Designing a minibinder against ribosomal protein bS16c

The target is bS16c, a protein of the small ribosomal subunit in flowering plant chloroplasts. Its binding site is mostly beta sheet, with an exposed strand edge beside a hydrophobic patch bordered by basic residues.

Target sequence: MVKLRLKRCGKKQRAVYRIVAIDVRSRREGRDLRKVGFYDPIKKQTYLNVPAIFYFLEKGAQPTETVYDILSRAGVLEEFRLNQTKLKVKLMK

Starting binder, 80 residues: GMSAEEALRRLSKIVSRPLEKNGVVVHSDVKPVFEELSEDETRALLKEARRKGKNSDIAFKVALIVENYLQAEYGEDVDQ

This is the structural model for those sequences.
């Protein structure tokens, strides 16, 4: 199972988080599959690699509650839903 | 090509604007800057952004964006 989660990064008094895709089965070797953005809750700054996030969501990755809220507020989940609808319409033709 | 200093300036401007507009930067906002850079130029940008990121919150965040791009484009070598 792949999750999209926050991972604290930077130096110890810097509250910035990477947003990462991680396979929970492979935690011992390569803990992060891929970095897909960052979130700074203090400055309210967000970076999202939307194509990468879509790739993992299409493969069934599950965002944690916090990442879900970030993606929802940014409109990424709505955009993903619209892209999935467009793909389904194309396949039905 | 673009110098590492100019690339850092452009990305820093992009990153700093979201403080005024609820703070979301997406890949398509930064892609034009990276499209002007070779792989070697992009790696030089990472080194410069990390160096300045020790004393600049904005430069640190640019380094995170560059790390994400290098991993996406060239694989896992960026972070080990």
């Amino acid at each position: 199972m792949v999750k999209l989660r926050l991972k604290r990064c930077g130096k110890k008094q810097r509250a910035v988080y990477r947003i990462v895709a991680i396979d929970v089965r492979s935690r011992r070797e390569g803990r992060d599959l891929r970095k897909v953005g960052f979130y700074d809750p203090i400055k309210k700054q967000t970076y999202l690699n939307v194509p990468a996030i879509f790739y993992f969501l299409e493969k069934g990755a599950q965002p944690t509650e916090t990442v879900y809220d970030i993606l929802s507020r940014a409109g990424v989940l709505e955009e993903f839903r619209l892209n999935q609808t467009k793909l389904k319409v194309k396949l039905m033709k | 090509g673009m110098s590492a200093e100019e690339a850092l300036r452009r990305l820093s401007k992009i990153v700093s604007r979201p403080l005024e507009k609820n703070g979301v930067v997406v890949h398509s906002d930064v892609k034009p800057v990276f499209e002007e850079l070779s792989e070697d130029e992009t790696r030089a940008l990472l080194k410069e952004a990390r160096r300045k990121g020790k004393n600049s919150d904005i430069a640190f965040k640019v380094a995170l964006i560059v790390e994400n791009y290098l991993q996406a484009e060239y694989g896992e070598d960026v972070d080990q």

All structures and changes in binding described here are computed, and none is measured.

Binder Gly23, Val25 and His27 form backbone hydrogen bonds along the strand edge at target Thr46 and Leu48. The binder's fourth helix lays Phe60, Leu64 and Ile65 across the patch formed by target Cys9, Val16, Phe38 and Tyr47. Each variant is made from the best design so far, initially this one.

1. Binder Phe60 and Leu64 both change to Tyr. Phe60 touches target Cys9, Gly10, Arg14 and Val16, while Leu64 touches Cys9, Arg18 and Phe38. Carrying both changes, the binder is predicted to be greatly impaired in binding. It cannot be placed reliably on the target, perhaps because the larger, more polar side chains fit the patch poorly together.

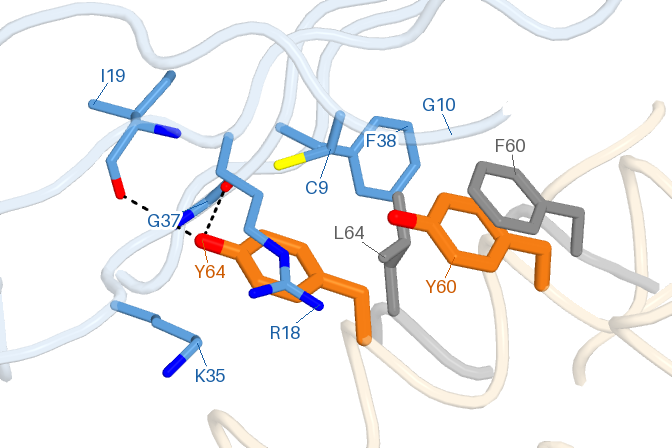
Binder Phe60 and Leu64 to Tyr near target Cys9, Arg18 and Phe38, with old side chains gray, new ones orange and target residues blue. The close-ups each come from a single predicted structure, whose polar contacts are dashed; the text goes by what most predictions agree on, which may be fewer bonds.

2. Binder His27, which rests against target Asn49 and Pro51, changes to Gln, and Phe60 on the patch changes to Asp. Edited this way, the binder is expected to bind far less strongly. Gln27 keeps the old contacts, but Asp60 makes no lasting ones, and binder Gly53 loses its hydrogen bond to target Arg14. Lost aromatic packing is the likelier cause.

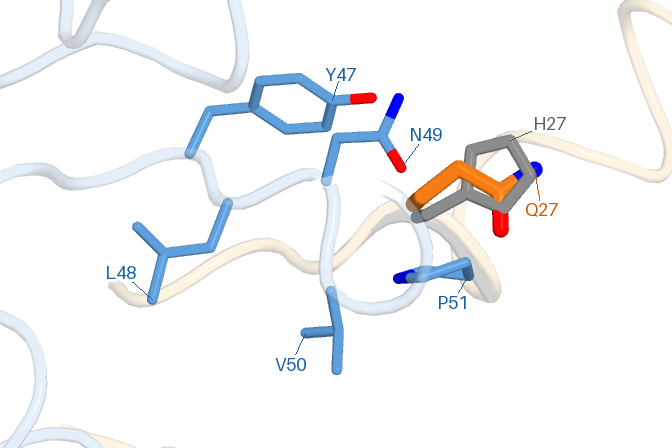
Binder His27 to Gln, beside target Leu48, Asn49 and Pro51.

3. Binder Val25, lying against target Tyr47, changes to Arg, and Phe60 on the patch changes to Tyr. In the prediction, this variant looks like a worse binder than the best design so far. Arg25 preserves the strand pairing, while Tyr60 hydrogen bonds to the target Gly10 backbone but leaves Arg14 and Val16. Either reduced packing or the loss of valine's strand preference could be responsible.

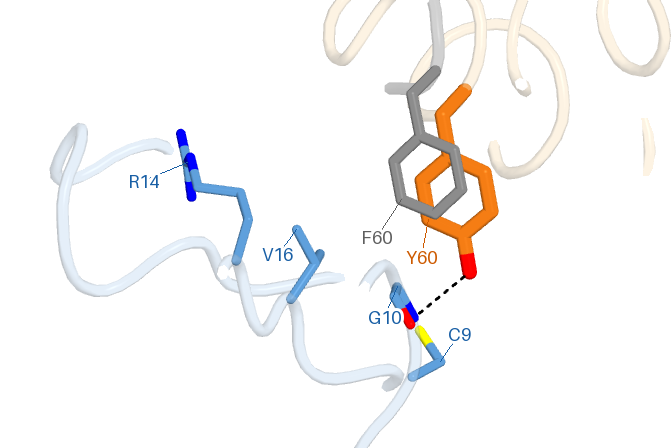
Binder Phe60 to Tyr, with target Cys9, Gly10, Arg14 and Val16.

4. Binder Leu64 on the patch changes to Phe, and Glu67, salt-bridged to target Arg18, changes to Pro. With these changes, modelled binding is severely impaired. Phe64 additionally reaches target Val16, and Pro67 meets Lys35, but the salt bridge is gone. Proline may distort the helix, and the larger ring may shift how it sits.

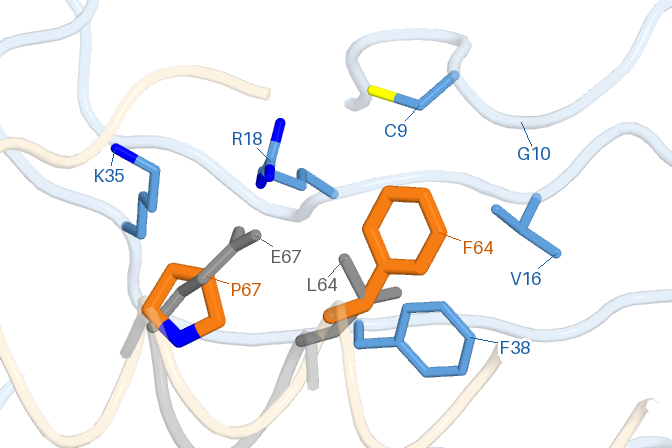
Binder Leu64 to Phe and Glu67 to Pro, with target Val16, Arg18, Lys35 and Phe38.

5. Binder Gly23 changes to His and His27 to Ile; their backbones pair with target Thr46 and Leu48, respectively. So edited, the binder is predicted to bind about as strongly, and the starting design stays. Both pairings survive, and His23 adds contact with target Gln45. These positions probably tolerate substitution because they work mainly through the backbone.

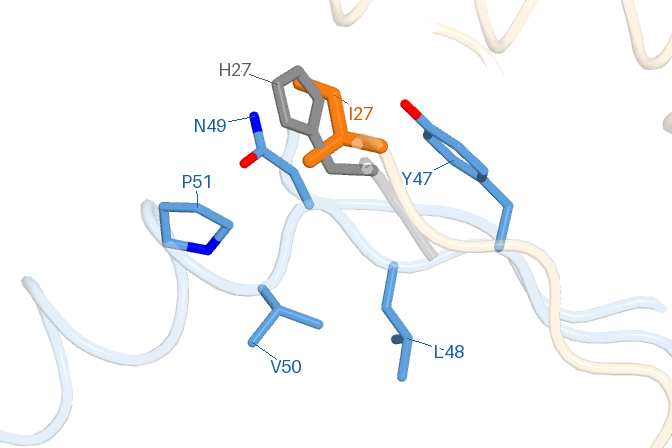
Binder His27 to Ile, beside target Leu48, Asn49 and Pro51.

6. Binder Phe60 changes to Tyr and Leu64 to Val, both at positions touching target Cys9. This variant looks like a much worse binder in the computation. No dependable bound arrangement emerges. Valine is shorter than leucine and less suited to a helix, so it may fill the patch poorly, although Tyr60 could contribute.

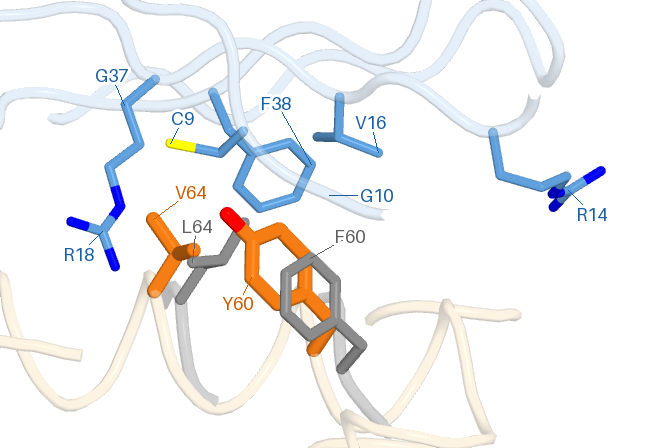
Binder Phe60 to Tyr and Leu64 to Val, with target Cys9, Val16 and Phe38.

7. Binder Val25, against target Tyr47, changes to Phe, and Glu67, paired with target Arg18, changes to Tyr. Carrying these, the binder is essentially unchanged in predicted binding, and neither is kept. Phe25 spreads onto target Phe38, Gln45 and Thr46, while Tyr67 trades the salt bridge for contact with Lys35. Extra packing may offset the lost charge pair.

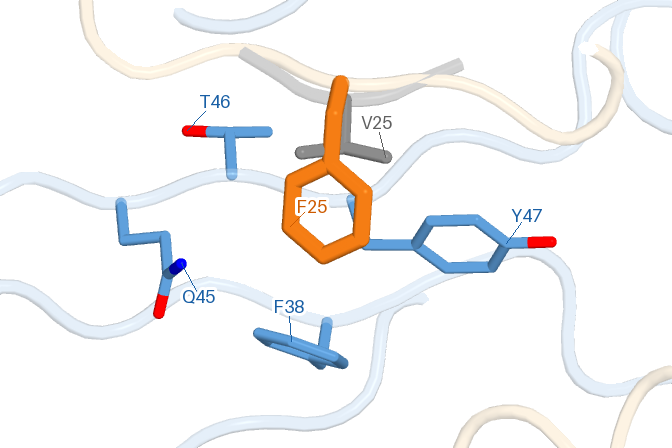
Binder Val25 to Phe, with target Phe38, Gln45, Thr46 and Tyr47.

8. Binder Phe60 on the patch changes to Leu, and Lys61, which touches target Phe38 and bonds with Asp40 and Gln45, changes to Arg. With this pair, the binder is expected to bind less strongly. Arg61 retains those interactions, but Leu60 only grazes target Val16. Hydrophobicity alone seems insufficient at position 60 without a ring's reach.

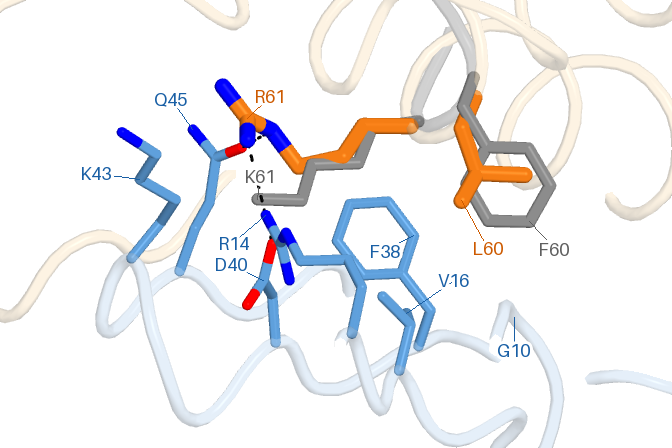
Binder Phe60 to Leu and Lys61 to Arg, with target Val16, Phe38, Asp40 and Gln45.

9. Binder Asp57, in faint contact with target Arg14 and Lys43, changes to Glu, and Asn68, against target Lys35, Val36 and Tyr47, changes to His. The modelled variant looks like a worse binder. Glu57 pairs with target Lys43 but approaches the negative Asp40, and His68 touches Gly37 instead of Val36. Repulsion or the bulkier ring might explain the decline.

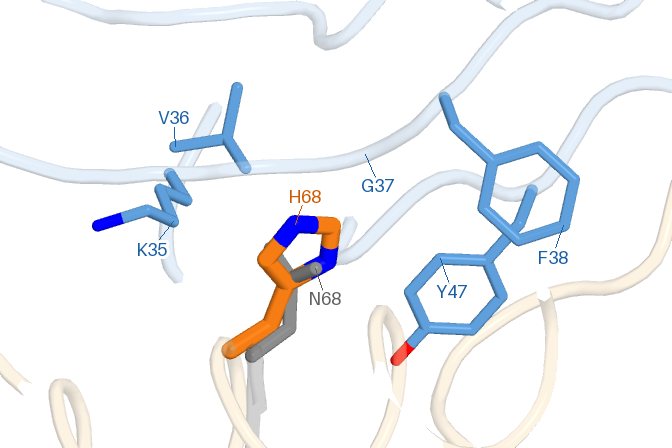
Binder Asn68 to His, with target Lys35, Val36, Gly37 and Tyr47.

10. Binder Asn22, which brushes target Lys44, changes to Glu, and Phe60 on the patch changes to Tyr. Predicted binding is about unchanged, so neither is adopted. Glu22 forms a salt bridge with target Arg73, while Tyr60 touches Val16 and hydrogen bonds to the Gly10 backbone. Tyrosine can apparently be accommodated, though the new bridge may mask a cost.

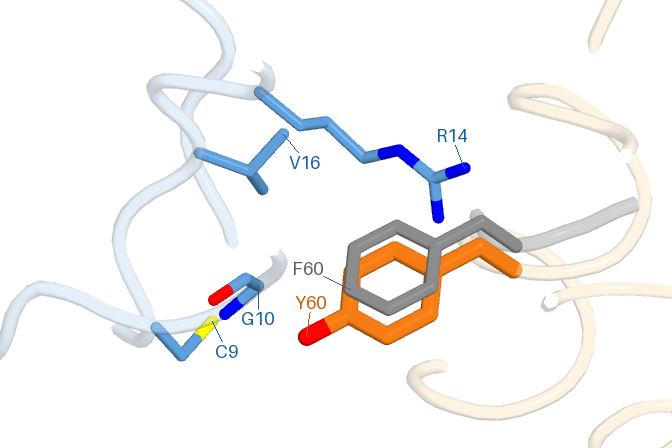
Binder Phe60 to Tyr, beside target Cys9, Gly10, Arg14 and Val16.

11. Binder Arg17, in the first helix without lasting target contact, and His27, against target Asn49 and Pro51, both change to Glu. Edited this way, the binder is predicted to bind more strongly, and it becomes the best design so far. Glu17 forms no stable contact, and Glu27 keeps target Leu48 and Asn49 but loses Pro51. The contacts do not explain the gain; added negative charge may suit this basic target.

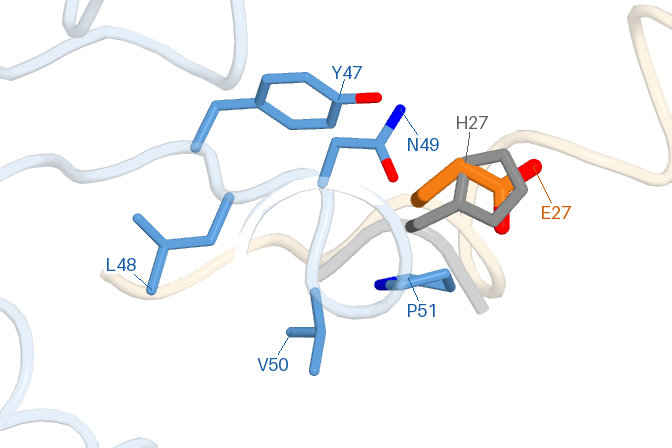
Binder His27 to Glu, beside target Leu48, Asn49 and Pro51.

12. Binder Phe60 on the patch changes to Glu, and Asn68, now hydrogen bonded to the backbone of target Val36 and Gly37, changes to Met. This variant looks worse in predicted binding than the best design so far. Glu60 pairs with target Arg14 but abandons Cys9 and Val16, and Met68 packs without hydrogen bonding. The salt bridge probably cannot repay those losses.

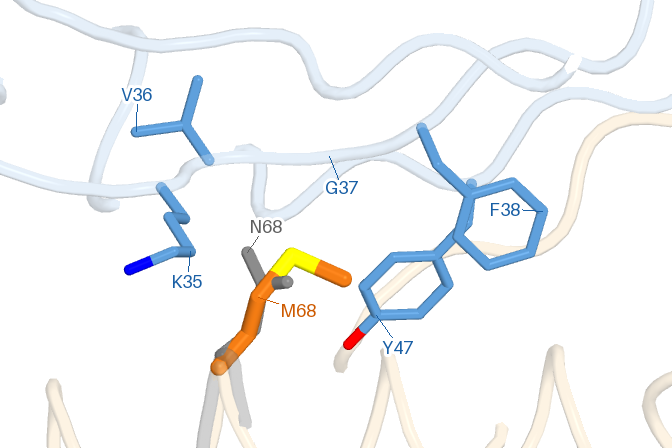
Binder Asn68 to Met, with target Lys35, Val36, Gly37 and Tyr47.

13. Binder Lys54, in the third helix and skimming target Lys11 and Arg14, changes to Arg, and Leu64 on the patch changes to Gly. Carrying both, the binder is greatly impaired in computed binding. Its position on the target becomes uncertain. Glycine is the likelier culprit, since it removes a central hydrophobic side chain and tends to destabilize helices.

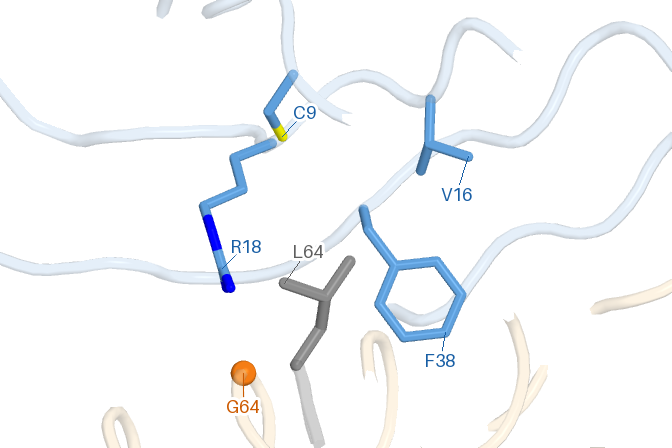
Binder Leu64 to Gly, with target Cys9, Val16, Arg18 and Phe38.

14. Binder Val25, against target Tyr47, changes to Trp, and Gln71, which touches target Arg34 and bonds to the Lys35 backbone, changes to Asp. With these changes, the binder is expected to bind less strongly. Trp25 gains target Phe38 and Gln45, and Asp71 pairs with Arg34. However, binder Val15 loses its hydrogen bond to target Gln45, and binder Phe60 leaves target Arg14, suggesting an unfavorable shift across the interface.

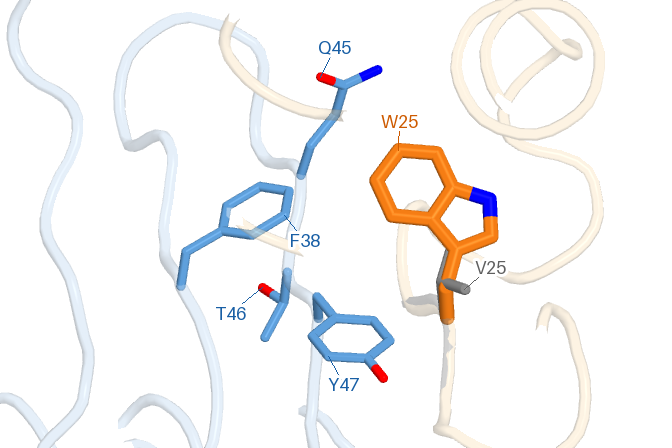
Binder Val25 to Trp, with target Phe38, Gln45 and Tyr47.

15. Binder Ser16 in the first helix changes to Ala, and Glu36 in the second changes to Gln; neither has a persistent target contact. In the prediction, this variant looks like a better binder, and both changes carry forward. The new residues also stay off the interface, but binder Leu19 replaces Val15 in bonding to target Gln45, and binder Asp57 shifts from target Arg14 toward Lys43 and Asp40. Alanine may stabilize its helix, though neither change is tested alone.

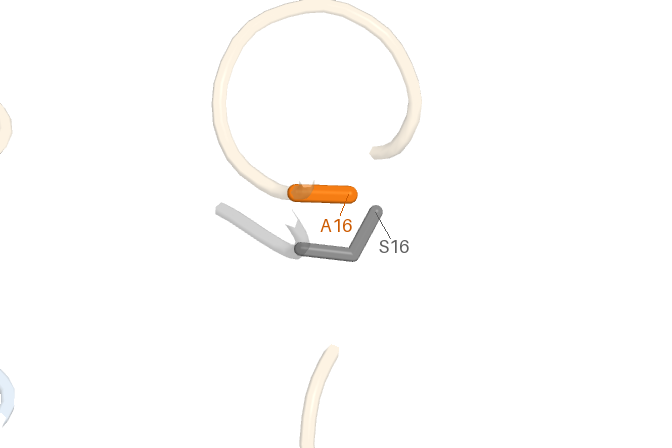
Binder Ser16 to Ala, with no target residue near enough to show.

16. Binder Lys21, in the first helix and off the interface, changes to Glu, and loop residue Val78, which grazes target Lys35, changes to Leu. Carrying these, the binder is impaired in predicted binding, and both are dropped. Neither gains contacts, and binder Asp57 loses its packing against target Lys43. The cause is unclear, but extra negative charge evidently guarantees nothing.

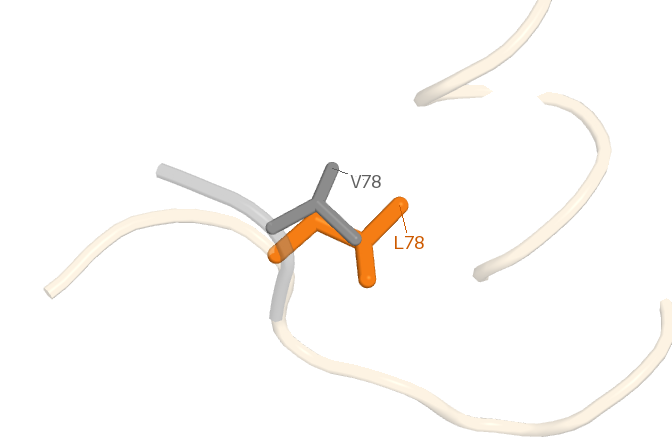
Binder Val78 to Leu, with no target residue near enough to show.

17. Binder Val24, now only brushing target Thr46 and Ala74, changes to Leu, and loop residue Asp77, salt-bridged to target Lys35, changes to Pro. So edited, the binder is expected to bind about as strongly, and neither change is kept. Leu24 settles against target Thr46, Leu48 and Ala74, while Pro77 loses the bridge. The two effects may cancel.

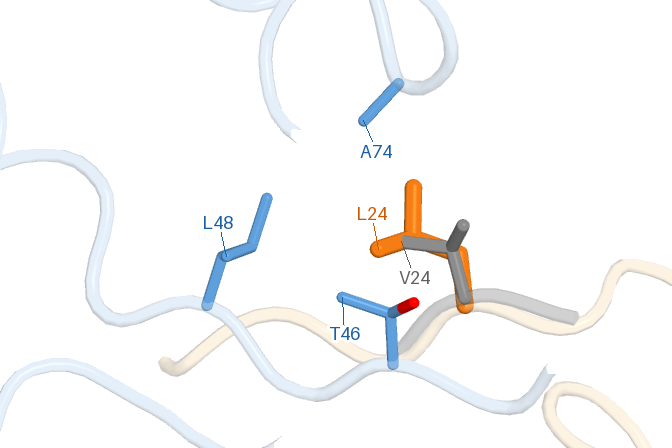
Binder Val24 to Leu, with target Thr46, Leu48 and Ala74.

The best design overall is variant 15, which carries Ser16 to Ala, Arg17 to Glu, His27 to Glu and Glu36 to Gln. It is predicted to bind far better than the start, with a confidently modelled interface.

Final sequence: GMSAEEALRRLSKIVAEPLEKNGVVVESDVKPVFEQLSEDETRALLKEARRKGKNSDIAFKVALIVENYLQAEYGEDVDQ

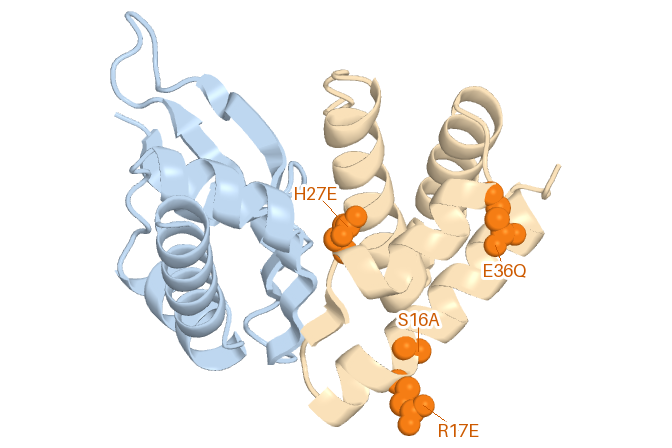
The final complex, with the target pale blue, the binder pale orange and side chains that differ from the start as orange spheres.

Against this target, the predictions favor a binder that pairs with the strand edge and covers the neighboring patch with a helix. Binder positions 23, 25 and 27 supply backbone hydrogen bonds to target Thr46 and Leu48, and these survive varied side chains. The helix appears more demanding: an aromatic ring at 60, preferably Phe, and Leu at 64, alongside the untested Ile65. Around that core, the favored design keeps binder Lys61 paired with target Asp40, binder Asn68 and Gln71 bonded to the target backbone from Lys35 to Gly37, and acidic binder residues 67, 77 and 79 facing target Arg18 and Lys35.

The predicted gains leave that core intact and involve peripheral changes, plausibly acting through charge and helix stability. Because the changes come in pairs, individual credit and blame remain inferences. With that caveat, the predictions argue against replacing Leu64, putting an acidic or nonaromatic residue at 60, exchanging Asn68 for a bulkier side chain, or placing proline in the interface helix.